# A nanobody against a nucleotidyltransferase substrate-binding family protein

A tryptophan closes the chain of the target, a nucleotidyltransferase substrate-binding family protein. It lay at one edge of the modelled binding site, which also took in the opening methionine and several helices bearing both acidic and hydrophobic side chains.

Target sequence: MKKLDNFANCLDILKQADFELADSNDIYRMGVVGQFNLTFELAWKALQEVLRMHGVEGAETGSPREILQVGYKVGFVNDSSVWLLMLKKRNTSIHIYNEEEIDELIVFIRDSFIPAFTDLEETLQEKLIEVDEW

Starting nanobody: QVQLVESGGGLVQAGGSLRLSCAASGSISKNAPFGWYRQAPGKQRELVAAIAYYGKAKYADSVKGRFTISRDNAKNTVYLQMNSLKPGDTAVYYCNLIELDDGERYHYWGQGTQVTVSS

This is the structural model for those sequences.
Amino acid sequence: MKKLDNFANCLDILKQADFELADSNDIYRMGVVGQFNLTFELAWKALQEVLRMHGVEGAETGSPREILQVGYKVGFVNDSSVWLLMLKKRNTSIHIYNEEEIDELIVFIRDSFIPAFTDLEETLQEKLIEVDEW
Amino acid sequence: QVQLVESGGGLVQAGGSLRLSCAASGSISKNAPFGWYRQAPGKQRELVAAIAYYGKAKYADSVKGRFTISRDNAKNTVYLQMNSLKPGDTAVYYCNLIELDDGERYHYWGQGTQVTVSS
């Protein structure tokens, strides 16, 4: 409950972001980036927890990259290229100093990353059900 | 701290319909799926239907096309519409909530509501 619930709650906050305000307010814009980074951390940790519940080999420990790769292999993660881009953006976000890079990240968050988070969250709920024999 | 209360069971003739309700209270996770299980005398409890927070539902083969699960997230309530009931549907029906904690799945159960389908 805790990790998957935390992921869903953080995703809800990110989905409510006012991207018009992010365009005109520097502190708010960096708040959106911060929320993305937190949501990504919770996403791969929730994925790990659900993989562990299913007894998937390789899910007990690992880096975010390793957990995402395992999730993709077993069909819990649908678009590995978007998730690898998220990982890259999360790893470099602390070093973003110019407005062009931040603006690009905001567009990815709105148009690509939020849909991918949403797809993962829905998939993980289904995988809670699929552990039971139907 | 989660409490589940079923209602809507009863006696009905074959071919009839019933609507079960399950009201949930307490600290309920948005990402916890609800389920309906049933248990006939001398039989193992079996999953009948389950529904995720966003509304995707799954059904046991024996009830597909006859039963519909739905949920009202604002009321923390899940429903089971049971149509074309058969004597074989006679069982105690239990509402269930599934939570994941530290890699382990936990079930919360209601007390159950009796459904009896007569010829």

Residues were numbered sequentially along each chain, without an antibody numbering scheme. Every structure and outcome here was computed, and none was measured in a laboratory. Each mutant was made from, and compared with, the best design so far, called the template.

## CDR1 and CDR3 at the hydrophobic patch

P33S replaced a CDR1 proline that rested against the target's Leu128 and Ile129. The mutant was predicted to bind worse, and the model could not place it reliably. Serine is polar and more flexible, so it may have sacrificed both hydrophobic contact and loop shape.

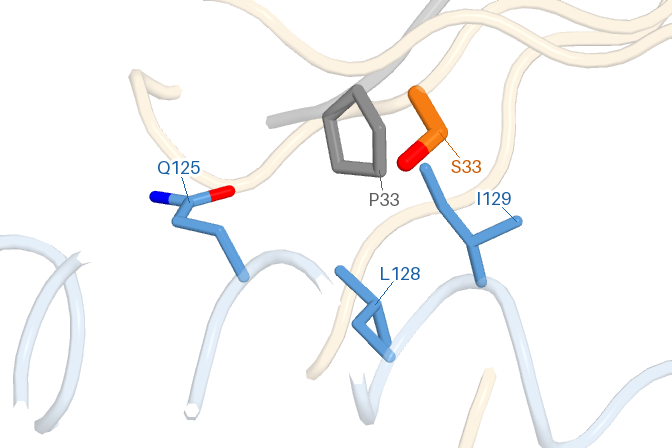
P33S near target Gln125, Leu128 and Ile129, with the old side chain in gray, the new one in orange and target residues in blue. Only one of the repeated predictions is pictured each time, with dashes for its possible hydrogen bonds; only those that persist from model to model count as bonds in the text.

L100A shortened a CDR3 leucine that lay against target Glu49, Val50, Met53 and Leu128 and formed a main-chain hydrogen bond with Met1. Predicted affinity was lower, with no dependable binding geometry. Alanine can make the same backbone bond, which pointed to the lost hydrophobic bulk as the cause.

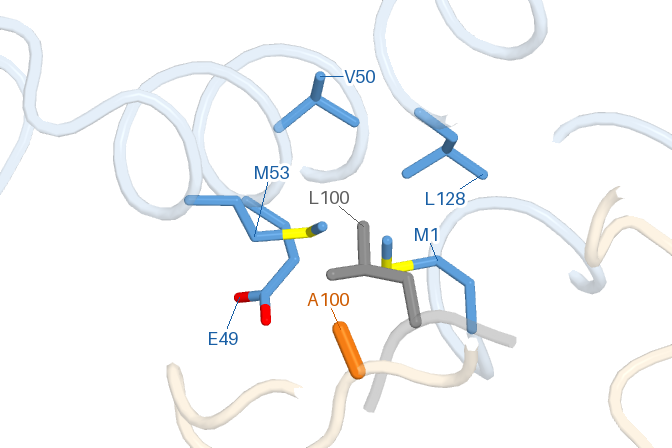
L100A with target Met1, Glu49, Val50, Met53 and Leu128.

R105P changed a CDR3 arginine that leaned on target Met53 and Val131. This mutant underperformed in silico, and its placement was uncertain. Proline lacks arginine's reach and charge, and it may also have bent the loop.

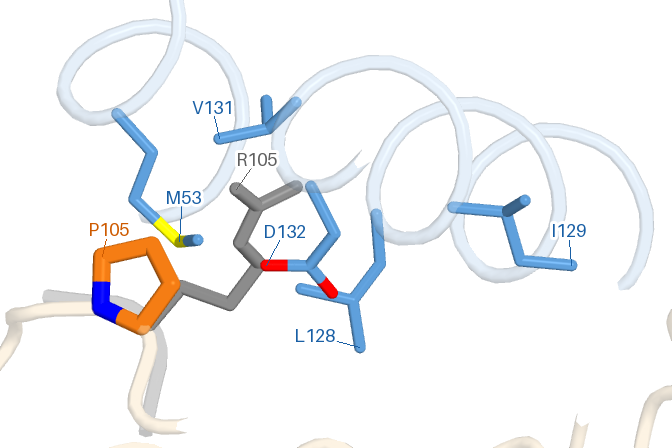
R105P beside target Met53, Val131 and Asp132.

P33Q put a longer side chain in place of the proline touching target Leu128 and Ile129. The replacement was expected to reduce affinity and yielded no trustworthy complex. Like serine, glutamine probably offered too polar a surface and too little backbone restraint.

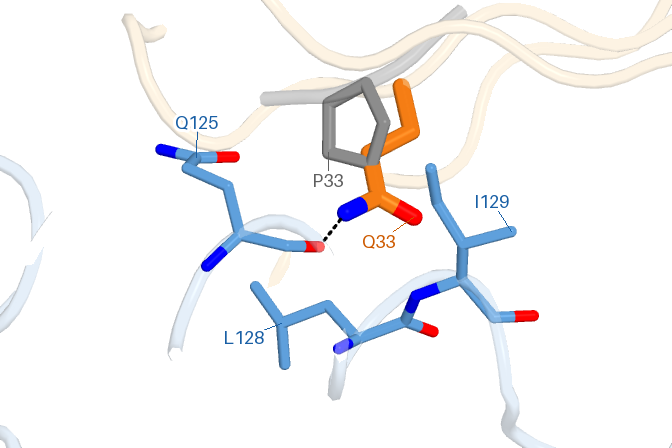
P33Q facing target Gln125, Leu128 and Ile129.

L100Q exchanged the leucine lying against target Val50, Met53 and their neighbors for an amide of similar size. By the model, the mutant was less likely to bind, and its orientation was unresolved. Taken with alanine, this suggested that the position needed hydrophobic character as well as volume.

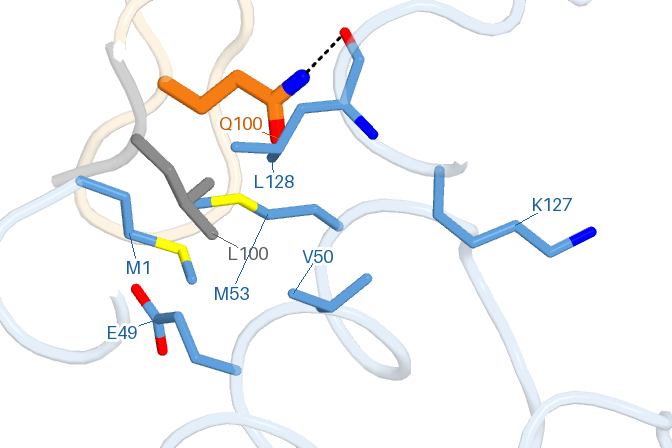
L100Q among target Met1, Glu49, Val50, Met53 and Leu128.

R105Y substituted an aromatic ring for the arginine on target Met53 and Val131. Predicted affinity fell, and no reliable arrangement emerged. Both replacements here removed a flexible, positive side chain, which may have suited the target's acidic tail. The starting design remained the template.

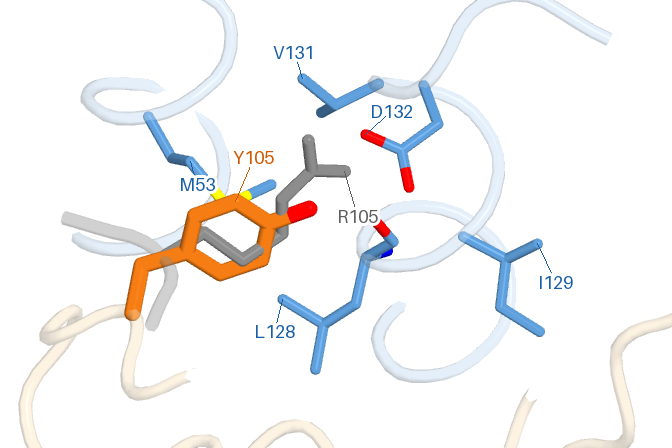
R105Y laid onto the template's pose, near target Met53, Val131 and Asp132.

## CDR2 on the last helix, and the tip of CDR3

Y54L replaced a CDR2 tyrosine that lay along target Glu122 and Gln125, with hydrogen bonds to Glu126 and the Glu122 backbone. The mutant was predicted to bind far better and became the template.

Leu54 gave up those bonds and nestled against target Glu121, Glu122 and Gln125. Elsewhere, the nanobody gained hydrogen bonds from the Lys30 backbone to Asp5, from Lys58 to the Ile129 backbone and from Glu99 to the Met1 backbone. Its Ser29 lost a bond to Asp5, Lys56 its salt bridge to Glu126, and Leu100 its contact with Leu128. Glutamate and glutamine have nonpolar stems, and a compact leucine may have fitted them better, letting the whole interface resettle.

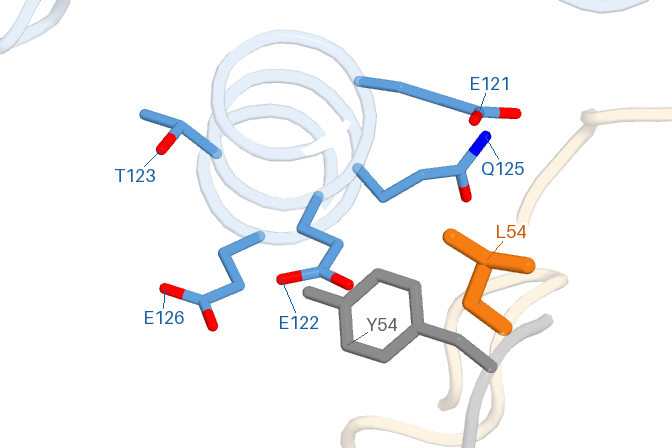
Y54L alongside target Glu121, Glu122, Gln125 and Glu126.

G103I added a branched side chain to a CDR3 glycine whose backbone hydrogen-bonded to target Glu49. Predicted affinity was much lower, and the model found no convincing fit. The loop may have needed glycine's small size or conformational freedom to approach the helix.

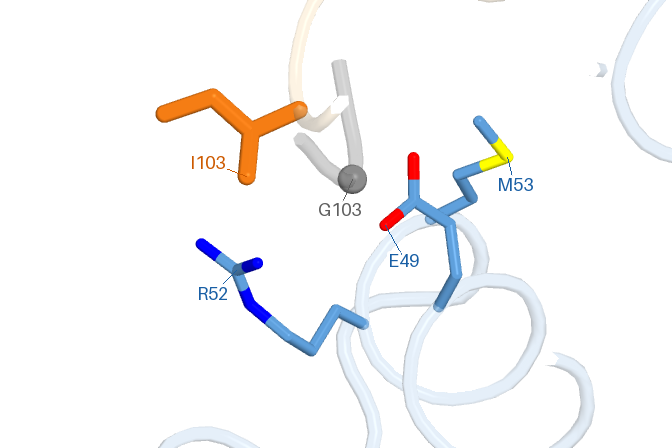
G103I near target Glu49, Arg52 and Met53.

K58N shortened a CDR2 lysine that lay over target Ile129 and hydrogen-bonded to its backbone. The mutant underperformed badly in silico and could not be positioned with confidence. Asparagine probably could not span Ile129, and it removed a positive charge near the acidic tail.

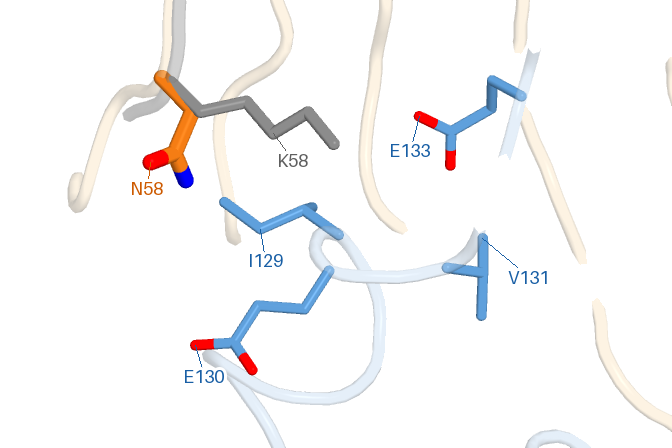
K58N laid onto the template's pose, with target Ile129, Glu130, Val131 and Glu133.

Y53L changed a CDR2 tyrosine that engaged the target through a hydrogen bond from its own backbone to Gln125. The model judged the mutant far less likely to bind and gave it no secure placement. The contacts did not explain this, since leucine has the same backbone, although the ring may have supported the loop.

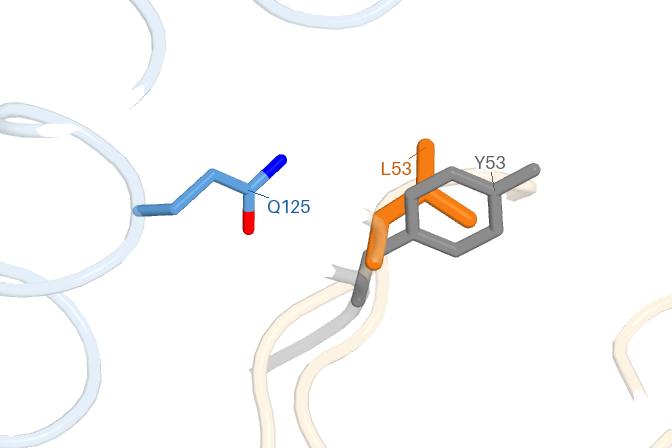
Y53L next to target Gln125.

G103H placed an imidazole ring on the glycine whose backbone bonded to target Glu49. It was expected to reduce affinity sharply, and the complex was poorly defined. Polar and nonpolar side chains had now fared alike, consistent with a need for glycine's size or flexibility.

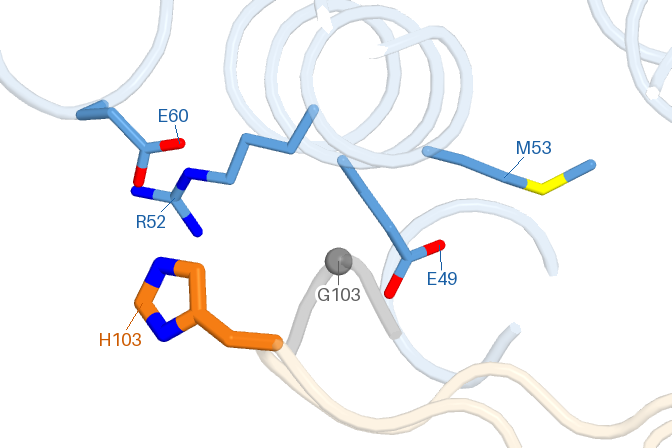
G103H with target Glu49, Arg52, Met53 and Glu60.

A50D introduced a carboxylate at a CDR2 alanine that touched target Ile129. The mutant was predicted to bind far worse, with no credible docking geometry. Burying a charge against isoleucine would be costly, and the nearby acidic residues probably added repulsion.

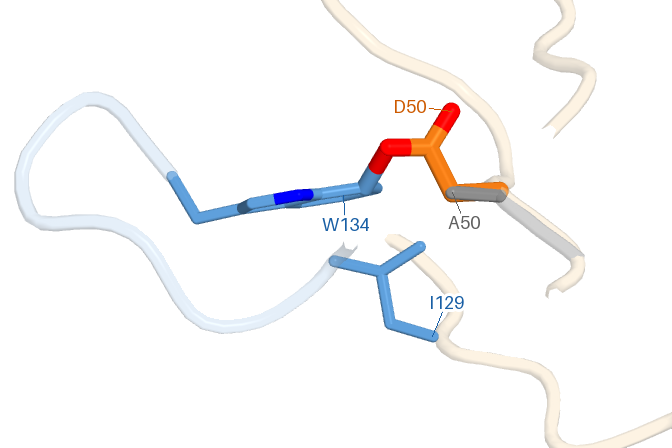
A50D beside target Ile129 and Trp134.

K56F replaced a CDR2 lysine that still touched target Glu126, though without its original salt bridge. Predicted affinity was much higher, and the Y54L+K56F design became the template.

Phe56 spread across target Glu122, Gln125 and Glu126. The backbone of nanobody Leu54 gained a hydrogen bond to Gln125, while Lys58 lost its bond to the Ile129 backbone. The ring probably extended the nonpolar cover begun by Leu54, suggesting that this helix face rewarded close packing more than charge pairing.

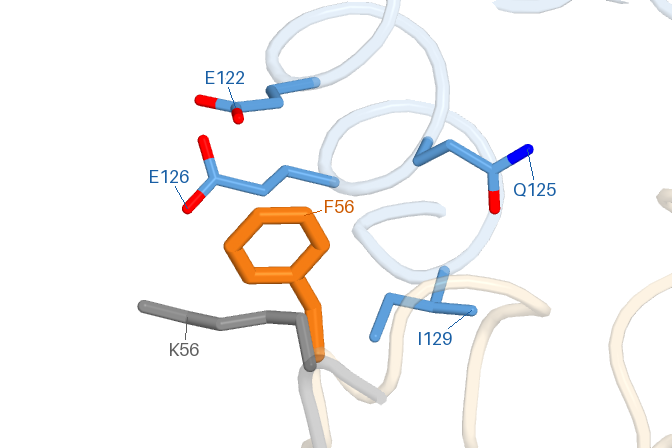
K56F against target Glu122, Gln125, Glu126 and Ile129.

## Around the target's two termini

S29N enlarged a CDR1 serine that touched target Met1. The mutant underperformed the template in silico. Asn29 still met Met1, and nanobody Pro33 gained contact with Trp134, but Glu99 lost its hydrogen bond to the Met1 backbone. The larger side chain may have nudged the target's amino terminus out of position.

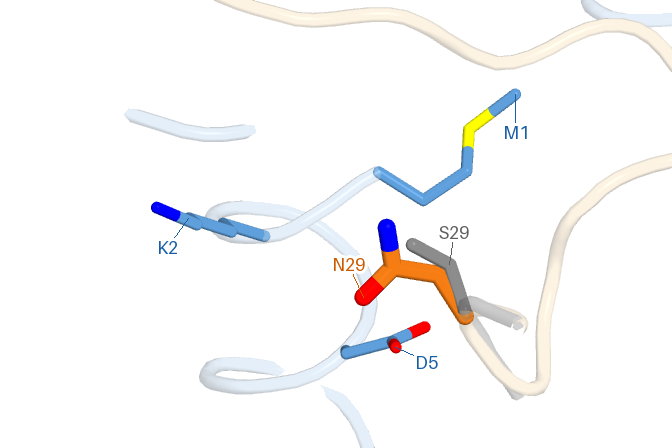
S29N near target Met1, Lys2 and Asp5.

P33G removed the proline ring, which in this template contacted target Met1 as well as Leu128 and Ile129. Predicted affinity was lower. Gly33 only grazed Leu128 and Ile129, and the bond from nanobody Glu99 to Met1 disappeared.

There were compensations: nanobody Ser29 bonded to Asp5, Ala52 reached Ile129, Lys58 reached Trp134, and Asp101 no longer sat close to the like-charged Glu49. These apparently did not make up for proline's packing and rigidity, which serine and glutamine had also lacked.

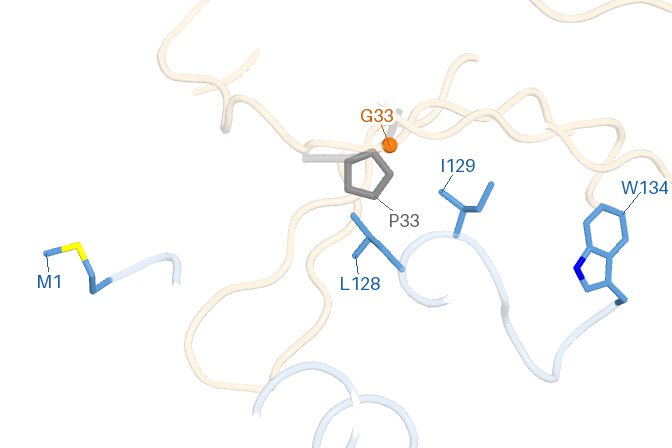
P33G with target Met1, Leu128, Ile129 and Trp134.

N96Y changed an asparagine at the base of CDR3 that had no persistent contact with the target. By the model, the mutant was less likely to bind. Tyr96 both touched and hydrogen-bonded to target Asp132, so the new contacts did not account for the decline. One possibility was that the ring crowded the tail near Trp134.

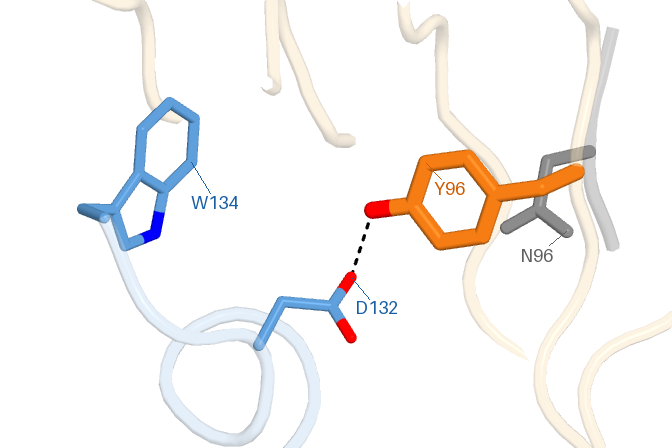
N96Y beside target Asp132 and Trp134.

I98M replaced a CDR3 isoleucine that only brushed target Met1. The replacement was expected to enhance affinity and was carried into the template.

Met98 lay against both Met1 and Trp134, bridging the two ends of the target chain. Nanobody Pro33 also gained contact with Trp134, and Ala52 with Ile129, while Arg105 exchanged its contact with Val131 for a hydrogen bond to the Glu133 backbone. The longer, unbranched side chain probably filled space that isoleucine could not reach.

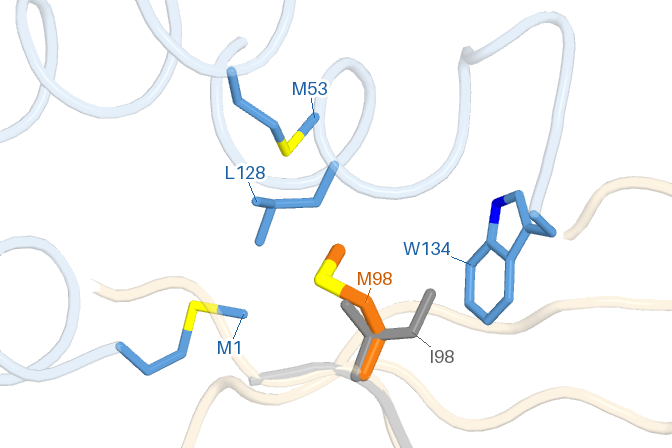
I98M among target Met1, Met53, Leu128 and Trp134.

S29L put a bulky hydrophobic residue in place of the CDR1 serine on target Met1. The mutant was predicted to bind far worse and was not kept. Leu29 rested on Lys2 instead, and nanobody Asn31 gained packing against Asp5, but Glu99 again lost its bond to the Met1 backbone. As with asparagine, extra bulk appeared to disturb the fit around the amino terminus.

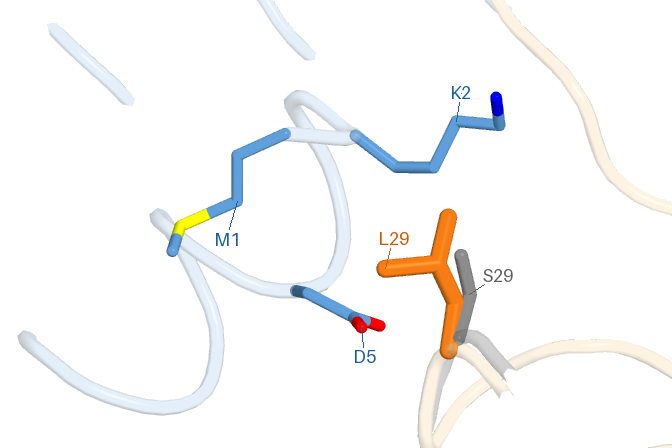
S29L near target Met1, Lys2 and Asp5.

## The complete interface

The best design was Y54L+K56F+I98M. Its predicted affinity was far higher than that of the starting nanobody, and its interface was modelled with confidence.

Final nanobody: QVQLVESGGGLVQAGGSLRLSCAASGSISKNAPFGWYRQAPGKQRELVAAIAYLGFAKYADSVKGRFTISRDNAKNTVYLQMNSLKPGDTAVYYCNLMELDDGERYHYWGQGTQVTVSS

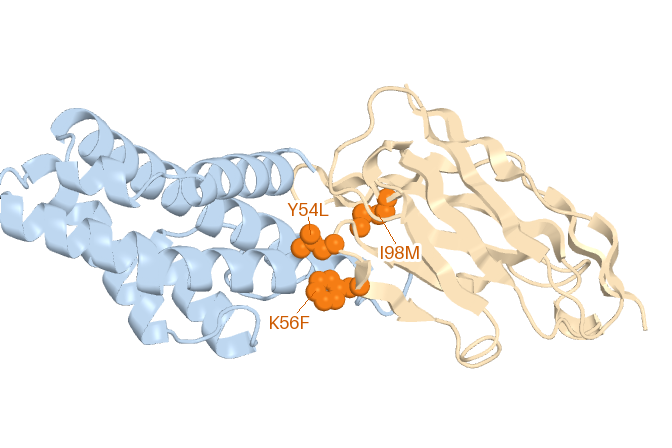
The whole final complex, with the target in pale blue, the nanobody in pale orange and the side chains that differ from the start as orange spheres.

On the target's last helix, the predictions favored nonpolar cover despite the acidic surface: nanobody Leu54 and Phe56 lay across Glu121, Glu122, Gln125 and Glu126. Around target Leu128 and Ile129, they favored the rigid Pro33, a small uncharged Ala50 and the long Lys58. Tyr53 was preferred to leucine for reasons the contacts left unclear.

In CDR3, the predictions favored hydrophobic Leu100 against target Val50 and Met53, glycine at 103 beside Glu49, and arginine at 105 between Met53 and the acidic tail. A flexible Met98 linked target Met1 to Trp134, which was further enclosed by nanobody Pro33, Tyr37, Leu47, Ala50, Asn96 and His107. A small Ser29 was compatible with the hydrogen bond from Glu99 to the Met1 backbone.

The predictions argued against added bulk at nanobody positions 29, 96 and 103, polar or smaller residues at 33 and 100, a negative charge at 50, and loss of the long basic side chains at 58 and 105. Overall, they favored nonpolar side chains shaped to the target's last helix and two termini, with the surrounding backbone hydrogen bonds largely preserved.